# Tuning a nanobody against an archaeal winged-helix domain

The starting design is a 119-residue nanobody, modelled against a mostly helical face of an ArnR1-like winged helix-turn-helix domain-containing protein from a Candidatus Bathyarchaeota archaeon. Every structure and binding verdict here comes from computation rather than experiment.

Target sequence: MAVNKSSGNSHRGRLDIISDILEASRRKVRKTQLMYRCNLSFKQVEHYLGFLLERKLLCHVDGDPCTFKITSKGERFLQAYKSLLRLMG

Starting nanobody, numbered sequentially along the chain: QVQLVESGGGLVQAGGSLRLSCTASGRTDGIQFMAWFRQAPGKEREFLATVLWEDGDTYYMDSVKGRFTISRDKGKNTVYLQMDSLKPEDTAVYYCTAIVVGKTTKTYWGQGTQVTVSS

A model of the two together, with the target as the first chain:
């Protein structure tokens, strides 16, 4: 089985994607903008938005289920994650 | 100010297990991540695993995934590293770190605990 690697790389890649999404959502953004700006497939963006909304790192805005913005909790997470990345380098 | 104290290191035979603990004290109300790193003699410090403090999500390096488990007990302000199936190449000083967000973002390190795995 040749798929025994990349889980650690996937976690680093996942956290990088999360950081990119949070960064891109400092101003309100639409789902399709996130797909383009963060190089995500539809399946990927649905997955990450679900995760971020569940943990309240993003929120919906303007009563529109397709428009998102980073929350205060999301800002704190992003700051901490950037610090962790420097330690991981 | 956050103080981190590691414990649980020691000498163990290859194939054995150890559980490291790291207790945070002081102003701990802004902890966002706690993590484990290690540094073997003559090598660069290596990230192993992290836990997102609030909801317990974990992330691991491939080199330790499946053998090491990070967990936390928020009530005790303690993060753990359960290390199983230990190998001589796991010999290192193990460090706990906490990333804390308040008015600024601060990184705190423990003193380290030695783990030695013999054959």
């Amino acid at each position: 089985m040749a798929v025994n690697k990349s889980s650690g790389n996937s976690h680093r890649g996942r956290l990088d994607i999360i950081s990119d999404i949070l960064e891109a959502s400092r101003r309100k953004v639409r789902k399709t903008q996130l797909m383009y700006r963060c190089n995500l497939s539809f399946k990927q963006v649905e997955h990450y938005l679900g995760f971020l909304l569940e943990r309240k790192l993003l929120c919906h805005v303007d009563g529109d289920p397709c428009t998102f913005k980073i929350t205060s909790k999301g800002e704190r997470f992003l700051q901490a994650y950037k610090s962790l990345l420097r330690l991981m380098g | 100010q956050v103080q981190l104290v590691e414990s649980g290191g020691g000498l163990v035979q290859a194939g054995g297990s150890l559980r490291l603990s790291c207790t945070a004290s002081g102003r701990t109300d802004g902890i966002q991540f706690m993590a484990w790193f290690r540094q073997a003699p003559g090598k660069e410090r290596e990230f192993l695993a992290t836990v997102l403090w609030e909801d317990g999500d974990t992330y691991y390096m491939d080199s330790v995934k499946g053998r090491f488990t990070i967990s936390r007990d928020k009530g005790k302000n303690t993060v753990y590293l359960q290390m199983d199936s230990l190998k001589p190449e796991d010999t290192a000083v193990y460090y706990c770190t906490a990333i804390v967000v308040g008015k600024t973002t601060k990184t705190y390190w423990g003193q380290g605990t030695q783990v030695t795995v013999s054959s």

Much of the interface lies along the target's C-terminal helix. The binder's F33, in CDR1, nestles among target F77, A80, Y81 and L84. Binder T50 in CDR2 and I99 in CDR3 also meet target L84, while the framework's F37, F47 and W109 cover target L87 and M88. Elsewhere, binder D55 forms a salt bridge with target R55.

Each round makes substitutions in the incumbent, the best design so far, and is judged against it.

## 1. T50S, V101L and T105S

Can these substitutions be regarded as beneficial? No, they are predicted to be detrimental.

In the incumbent, T50 rests against target L84. In CDR3, V101 meets target R76 and A80, and T105 skims the same helix. The variant has no reliable pose, so its contacts cannot explain the loss.

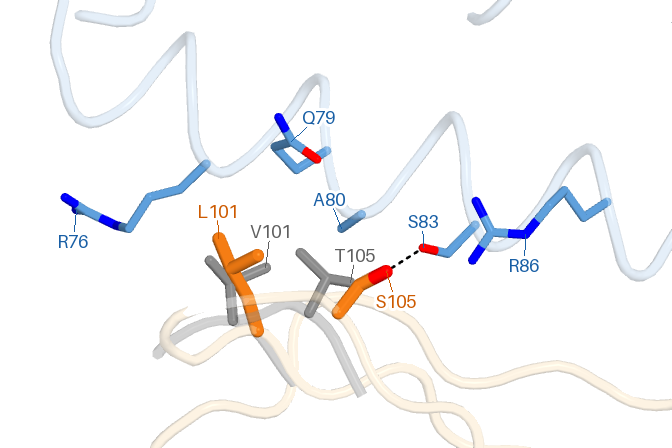
V101L and T105S near target R76, Q79, A80 and S83, with old side chains in gray, new ones in orange and target residues in blue. Here and below, any dashes link polar atoms that lie close in one sampled model; only those that persist from model to model count as bonds in the text.

## 2. T50N, D57L and T107V

Which way does binding move with this trio? Sharply downward, in the prediction.

Beforehand, CDR2's T50 and D57 lie against target L84 and at the edge of target F51, respectively, and CDR3's T107 meets target L87. Again the variant cannot be placed with confidence, and no single substitution can take the blame.

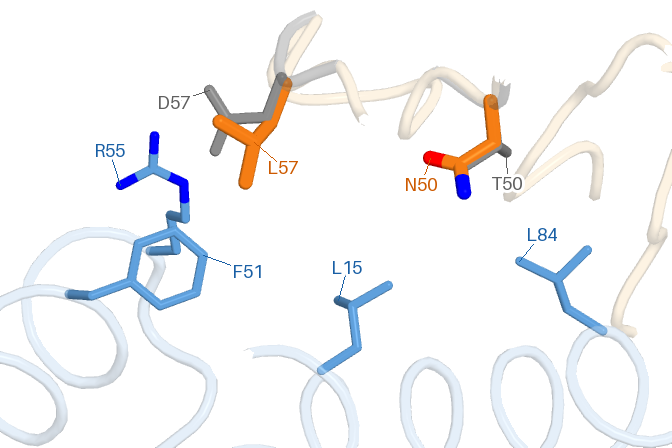
D57L and T50N, laid onto the earlier design's pose, near target L15, F51, R55 and L84.

## 3. T50S

Does T50S alone make the binder less sticky? Yes, it is expected to be less sticky.

Serine keeps threonine's hydroxyl but lacks its methyl group. That methyl plausibly helps this CDR2 position fit against target L84, although there is no dependable pose to confirm it.

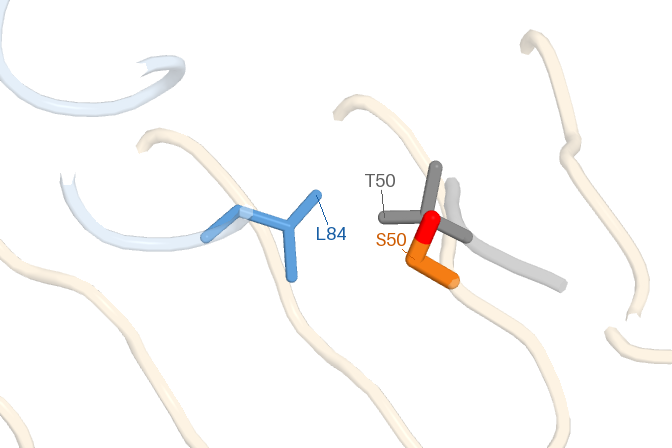
T50S beside target L84.

## 4. D57S

Does D57S help the binder engage its target? No, its computed effect is inconsequential.

The CDR2 aspartate only grazes target F51. Serine instead hydrogen-bonds to target R14, and binder E54 gains a salt bridge with target K73. These polar contacts may do little more than replace interactions with water. The starting design stays.

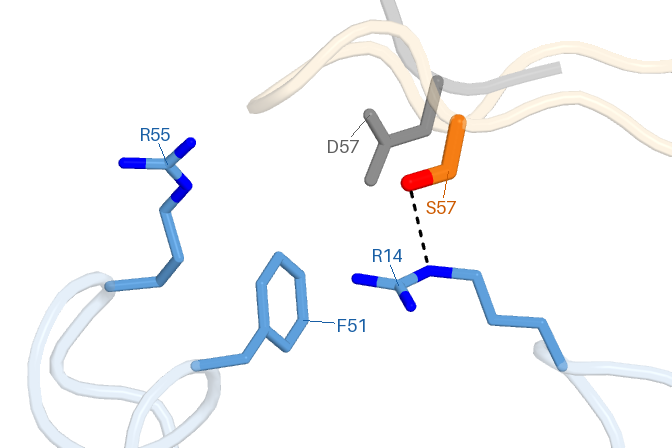
D57S among target R14, F51 and R55.

## 5. D55L

In which direction does D55L take binding? Upward: predicted binding improves, and this variant becomes the incumbent.

The CDR2 aspartate both leans on target R55 and pairs with its charge. Leucine gives up the salt bridge but keeps the contact. Arginine has a hydrocarbon stem, and a nonpolar neighbour may suit this spot better than a carboxylate, which is costly to strip of water.

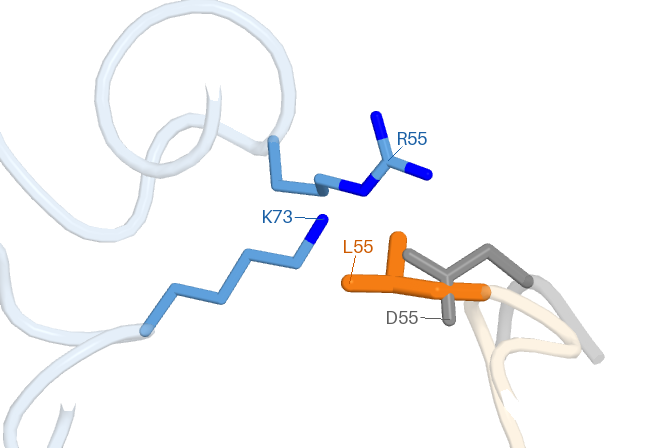
D55L near target R55 and K73.

## 6. F33W, T97M and I99M

Is the binder less sticky with these three substitutions? Yes, far less, according to the prediction.

In CDR1, tryptophan reaches target L15 but loses phenylalanine's contact with target F77. In CDR3, M97 remains marginal and M99 keeps isoleucine's partners, while framework W109 comes off target L87. The added bulk may crowd the helix, but the three effects cannot be separated here.

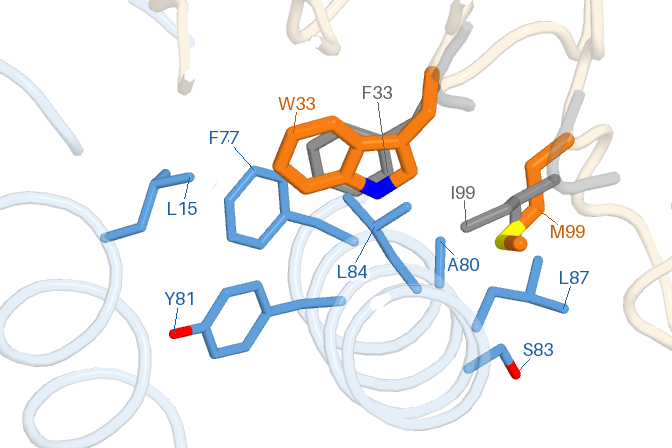
F33W and I99M against target L15, F77, A80, Y81, S83 and L84.

## 7. A35W

Can A35W count as beneficial? No, it is modelled as detrimental.

The small CDR1 alanine scarcely reaches target L84. Tryptophan presses on target L84 and L87, but the pose shifts. Despite new contacts elsewhere, binder Q32 and I99 lose target A80, and binder L55 loses target R55. The ring seems to need more room than the original arrangement offers.

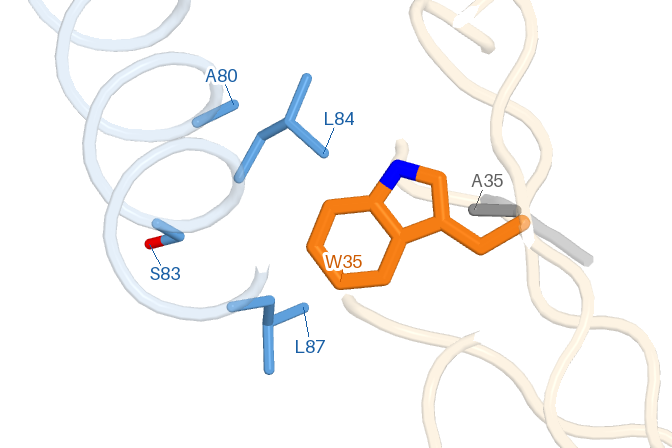
A35W beside target A80, S83, L84 and L87.

## 8. G102H

Which way does G102H shift binding? Neither way: the prediction is about the same, and the incumbent stays.

Neither glycine nor histidine makes lasting contact with the target from this CDR3 position, which probably explains the indifference.

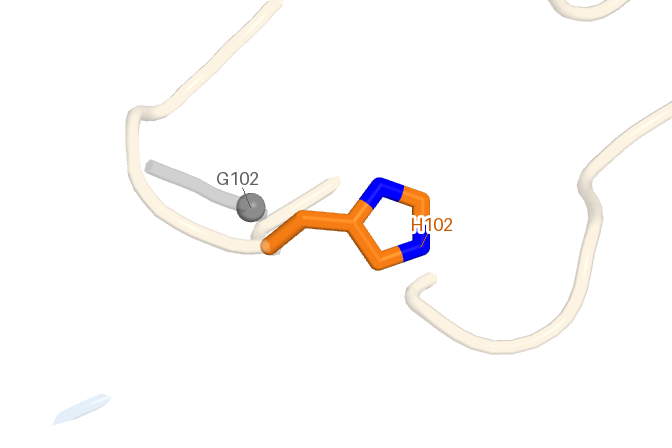
G102H, with no target residue close enough to draw.

## 9. I99M

Does I99M by itself cost the binder stickiness? Yes, its predicted grip weakens.

In CDR3, isoleucine lies across target A80, S83 and L84, whereas methionine lets go of S83. A branched, less flexible side chain may fit this stretch of helix better than a long, mobile one.

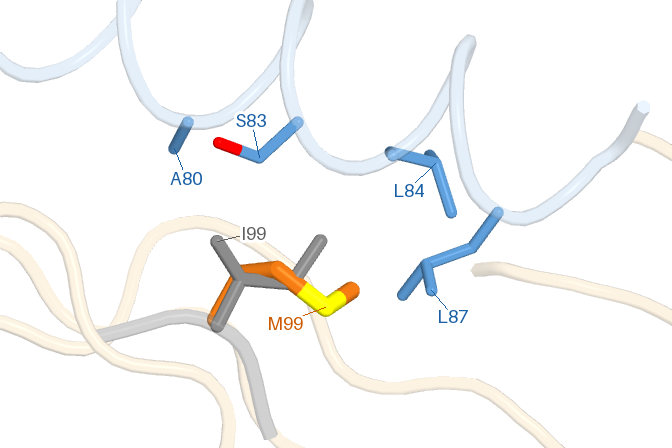
I99M near target A80, S83, L84 and L87.

## 10. D57W

Is D57W good for engagement? No, it makes no appreciable difference to computed binding and is not kept.

The incumbent's CDR2 aspartate rests on target F51. Tryptophan spreads across target R14, I18 and F51, and binder E54 gains a salt bridge with target R55. However, binder Y59 loses target L15, so gains and losses may cancel.

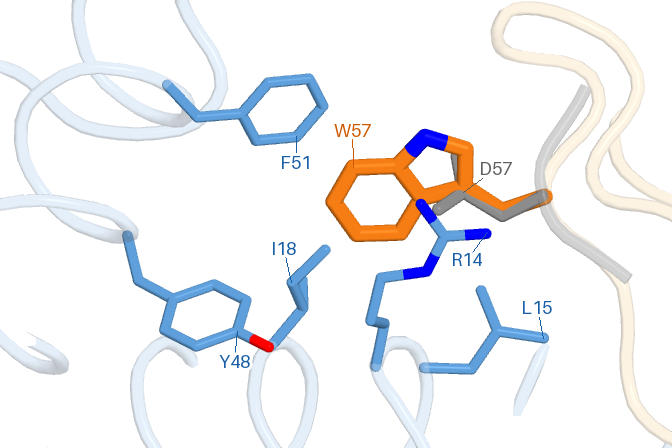
D57W near target R14, L15, I18 and F51, with the old binder laid onto the new pose.

## 11. A35Y

Where does binding go with A35Y? Steeply downward, by the prediction.

Alanine sits just within reach of target L84, and with tyrosine no trustworthy pose emerges. Together with A35W, this suggests that the CDR1 position has too little space for a large aromatic ring.

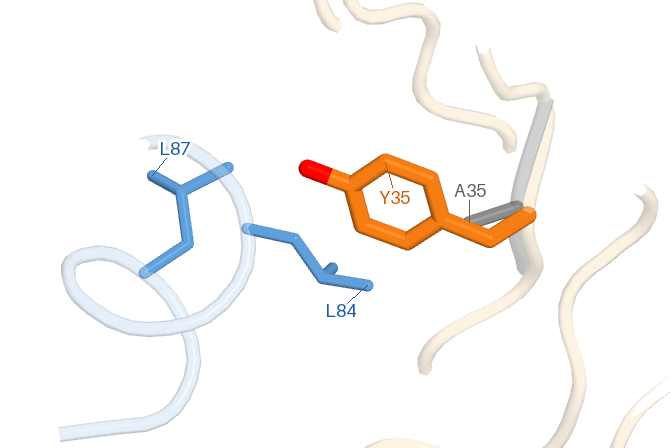
A35Y beside target L84 and L87.

## 12. F33Y, D57S and T105L

Do these substitutions leave the binder less sticky? Yes, it is predicted to be much less sticky.

In CDR1, Y33 keeps target A80 and L84 but loses F77 and Y81. In CDR2, S57 gives up target F51. CDR3's L105 gains a hold on target Q79 and S83, while framework W109 leaves target L87. The lost aromatic contacts are a plausible cause, though this round does not isolate them.

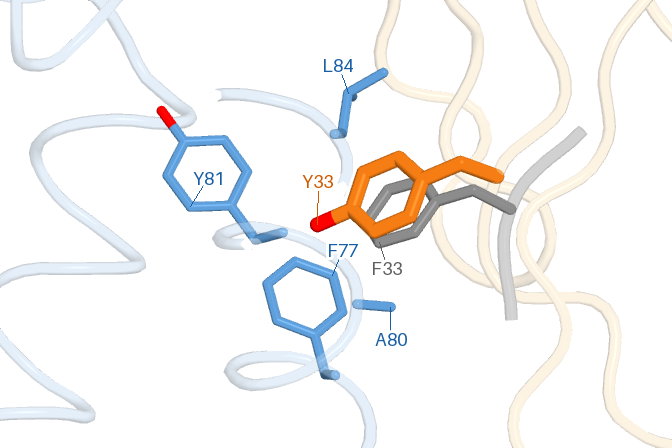
F33Y among target F77, A80, Y81 and L84.

## 13. Q32L, L55I and D57E

Can this combination be called beneficial? No, the computed effect is detrimental.

CDR1 position 32 trades target R76 and A80 for F77. In CDR2, position 55 moves from target R55 to R14 and F51, and E57 hydrogen-bonds to the backbone of target R14. Binder Y59 and I99 lose target L15 and S83, respectively. The rearrangement appears unfavorable, but it has no clear single culprit.

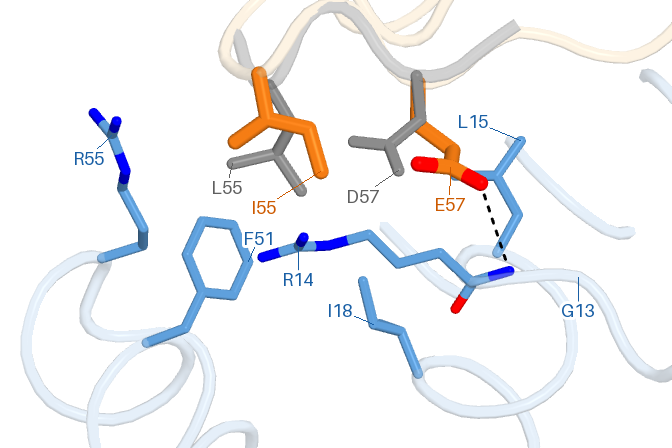
D57E and L55I near target R14, L15, F51 and R55, with the old binder laid onto the new pose.

## 14. D57E, Y59F and T97F

What direction does binding take with these three? Downward, with a large predicted loss.

In CDR2, E57 keeps target F51 and adds a salt bridge with target R14, while F59 keeps target L15 and exchanges R14 for M88. CDR3's F97 meets target L84 and L87, where threonine only brushed L87. These apparent gains do not explain the result.

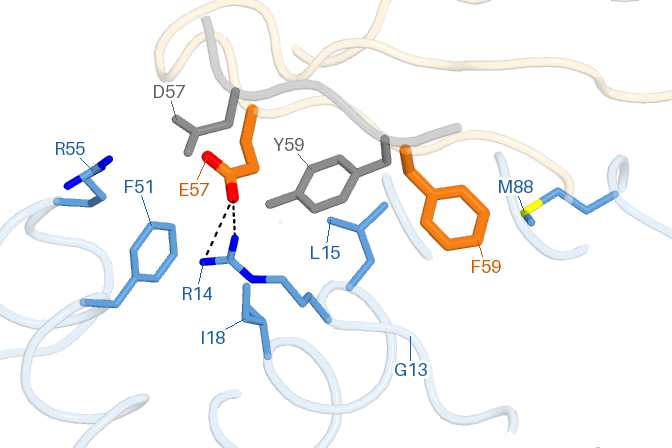
Y59F and D57E near target R14, L15, F51 and M88.

## 15. L52A, T105V and T107V

Does the binder become less sticky with this set? No, it is predicted to become far stickier. All three substitutions join D55L in the new incumbent.

Both CDR3 threonines had only glancing contacts. Now V105 settles against target Q79 and V107 against target L87. Valine has nearly threonine's shape, with a methyl in place of the hydroxyl, so it may be easier to bury against the helix.

In CDR2, alanine gives up most of L52's contact with target F77, which binder L55 now reaches, perhaps because space has opened. Binder D57 takes over target L15 from Y59, and binder I99 loses target S83. The credit belongs to the three substitutions together.

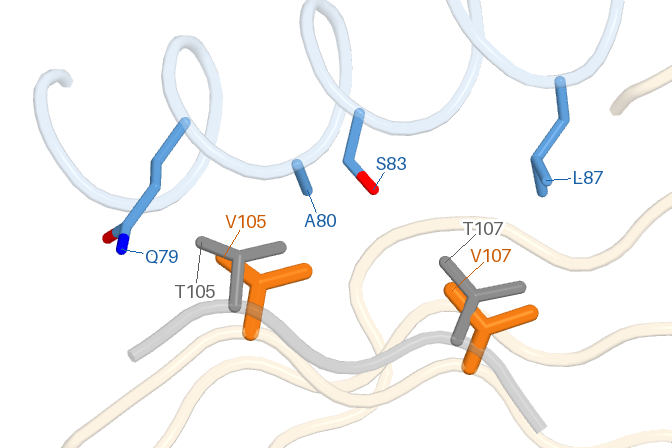
T105V and T107V along target Q79, A80, S83 and L87.

## 16. F33Y

Is F33Y beneficial on its own? No, it is predicted to be severely detrimental.

Tyrosine keeps the CDR1 phenylalanine's contacts with target L15, F77, A80, Y81 and L84, and even hydrogen-bonds to the backbone of F77. The contacts alone do not account for the loss. One possibility is that burying a hydroxyl in this snug, largely nonpolar pocket costs more than the bond repays.

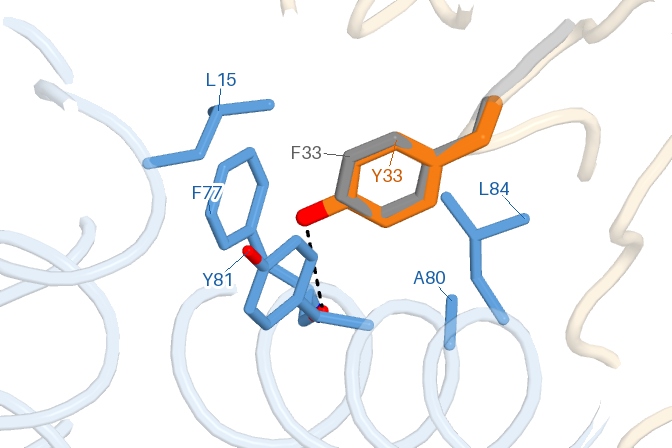
F33Y surrounded by target L15, F77, A80, Y81 and L84.

## 17. Q32T, T50V and L55G

Which way do these substitutions send binding? Far downward, as modelled.

CDR1 position 32 swaps target R76 for F77, and CDR2's V50 still meets target L84. The conspicuous change is at binder position 55, where leucine had come to touch target F51, R55, L57 and F77, and glycine hardly reaches R55. Emptying that patch probably hurts, though the other substitutions may contribute.

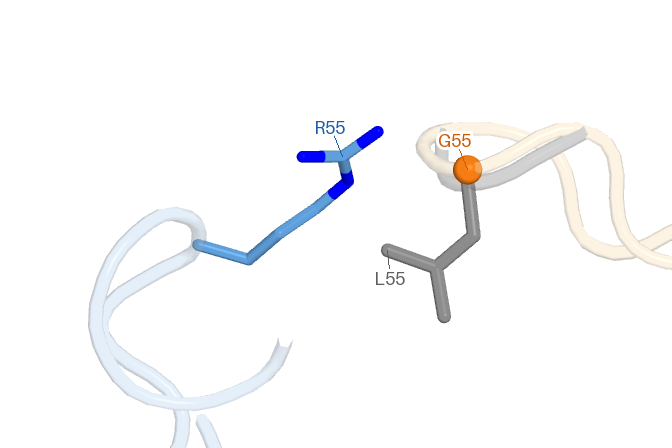
L55G beside target R55, with the old binder laid onto the new pose.

## 18. L55E

Does L55E make the binder less sticky? Yes, expected binding weakens.

Glutamate keeps the CDR2 leucine's contacts with target F51, R55, L57 and F77, and its backbone hydrogen-bonds to target R55. With the same neighbours retained, the likely problem is a charge in a mostly hydrophobic patch, consistent with leucine beating aspartate earlier.

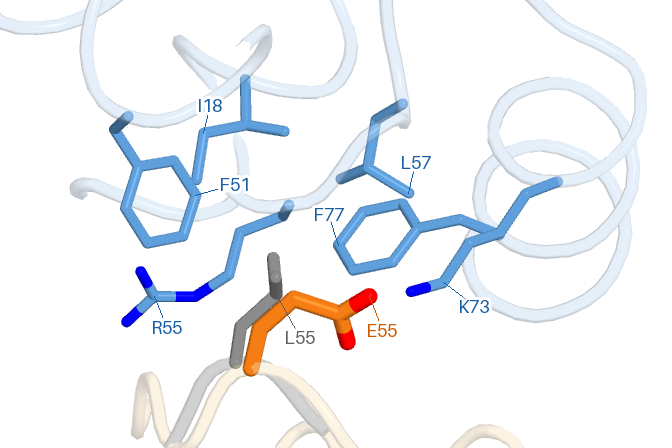
L55E among target F51, R55, L57 and F77.

## The best design

The overall best is the round 15 design, carrying L52A, D55L, T105V and T107V. Its interface is modelled with confidence, and it is predicted to bind far better than the start.

Final sequence: QVQLVESGGGLVQAGGSLRLSCTASGRTDGIQFMAWFRQAPGKEREFLATVAWELGDTYYMDSVKGRFTISRDKGKNTVYLQMDSLKPEDTAVYYCTAIVVGKTVKVYWGQGTQVTVSS

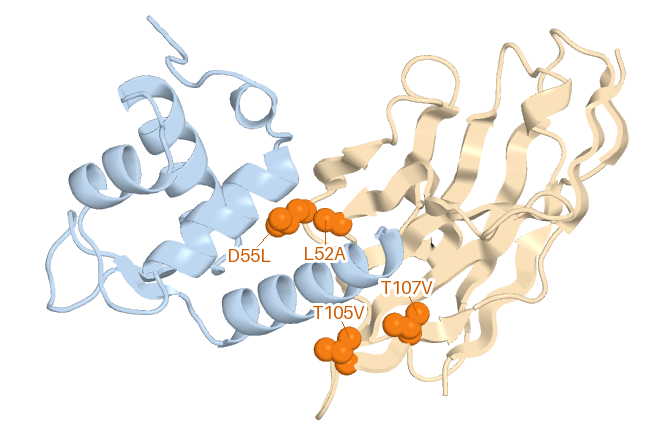
The whole final complex, with the target in pale blue, the binder in pale orange and the side chains that differ from the start as orange spheres.

## What this target wants from a binder

The predictions favor closely fitted, mostly nonpolar side chains along the target helix from R76 to M88. Binder position 33 wants phenylalanine, in the pocket formed by target L15, F77, A80, Y81 and L84. Next to target L84, binder T50 does better than serine and I99 better than methionine. Framework F37, F47 and W109 cover the end of the helix.

They also favor leucine at binder position 55, against target F51, R55, L57 and F77. A small alanine at binder position 52 and valines at 105 and 107 are favored as a set. Binder positions 57 and 102 look more tolerant, as the single substitutions tried there change little.

For predicted binding, the things to avoid in the binder are tyrosine at 33, a large aromatic at 35 and an acidic side chain at 55. On this surface, an extra hydrogen bond or salt bridge is a poor reason to give up a good hydrophobic fit.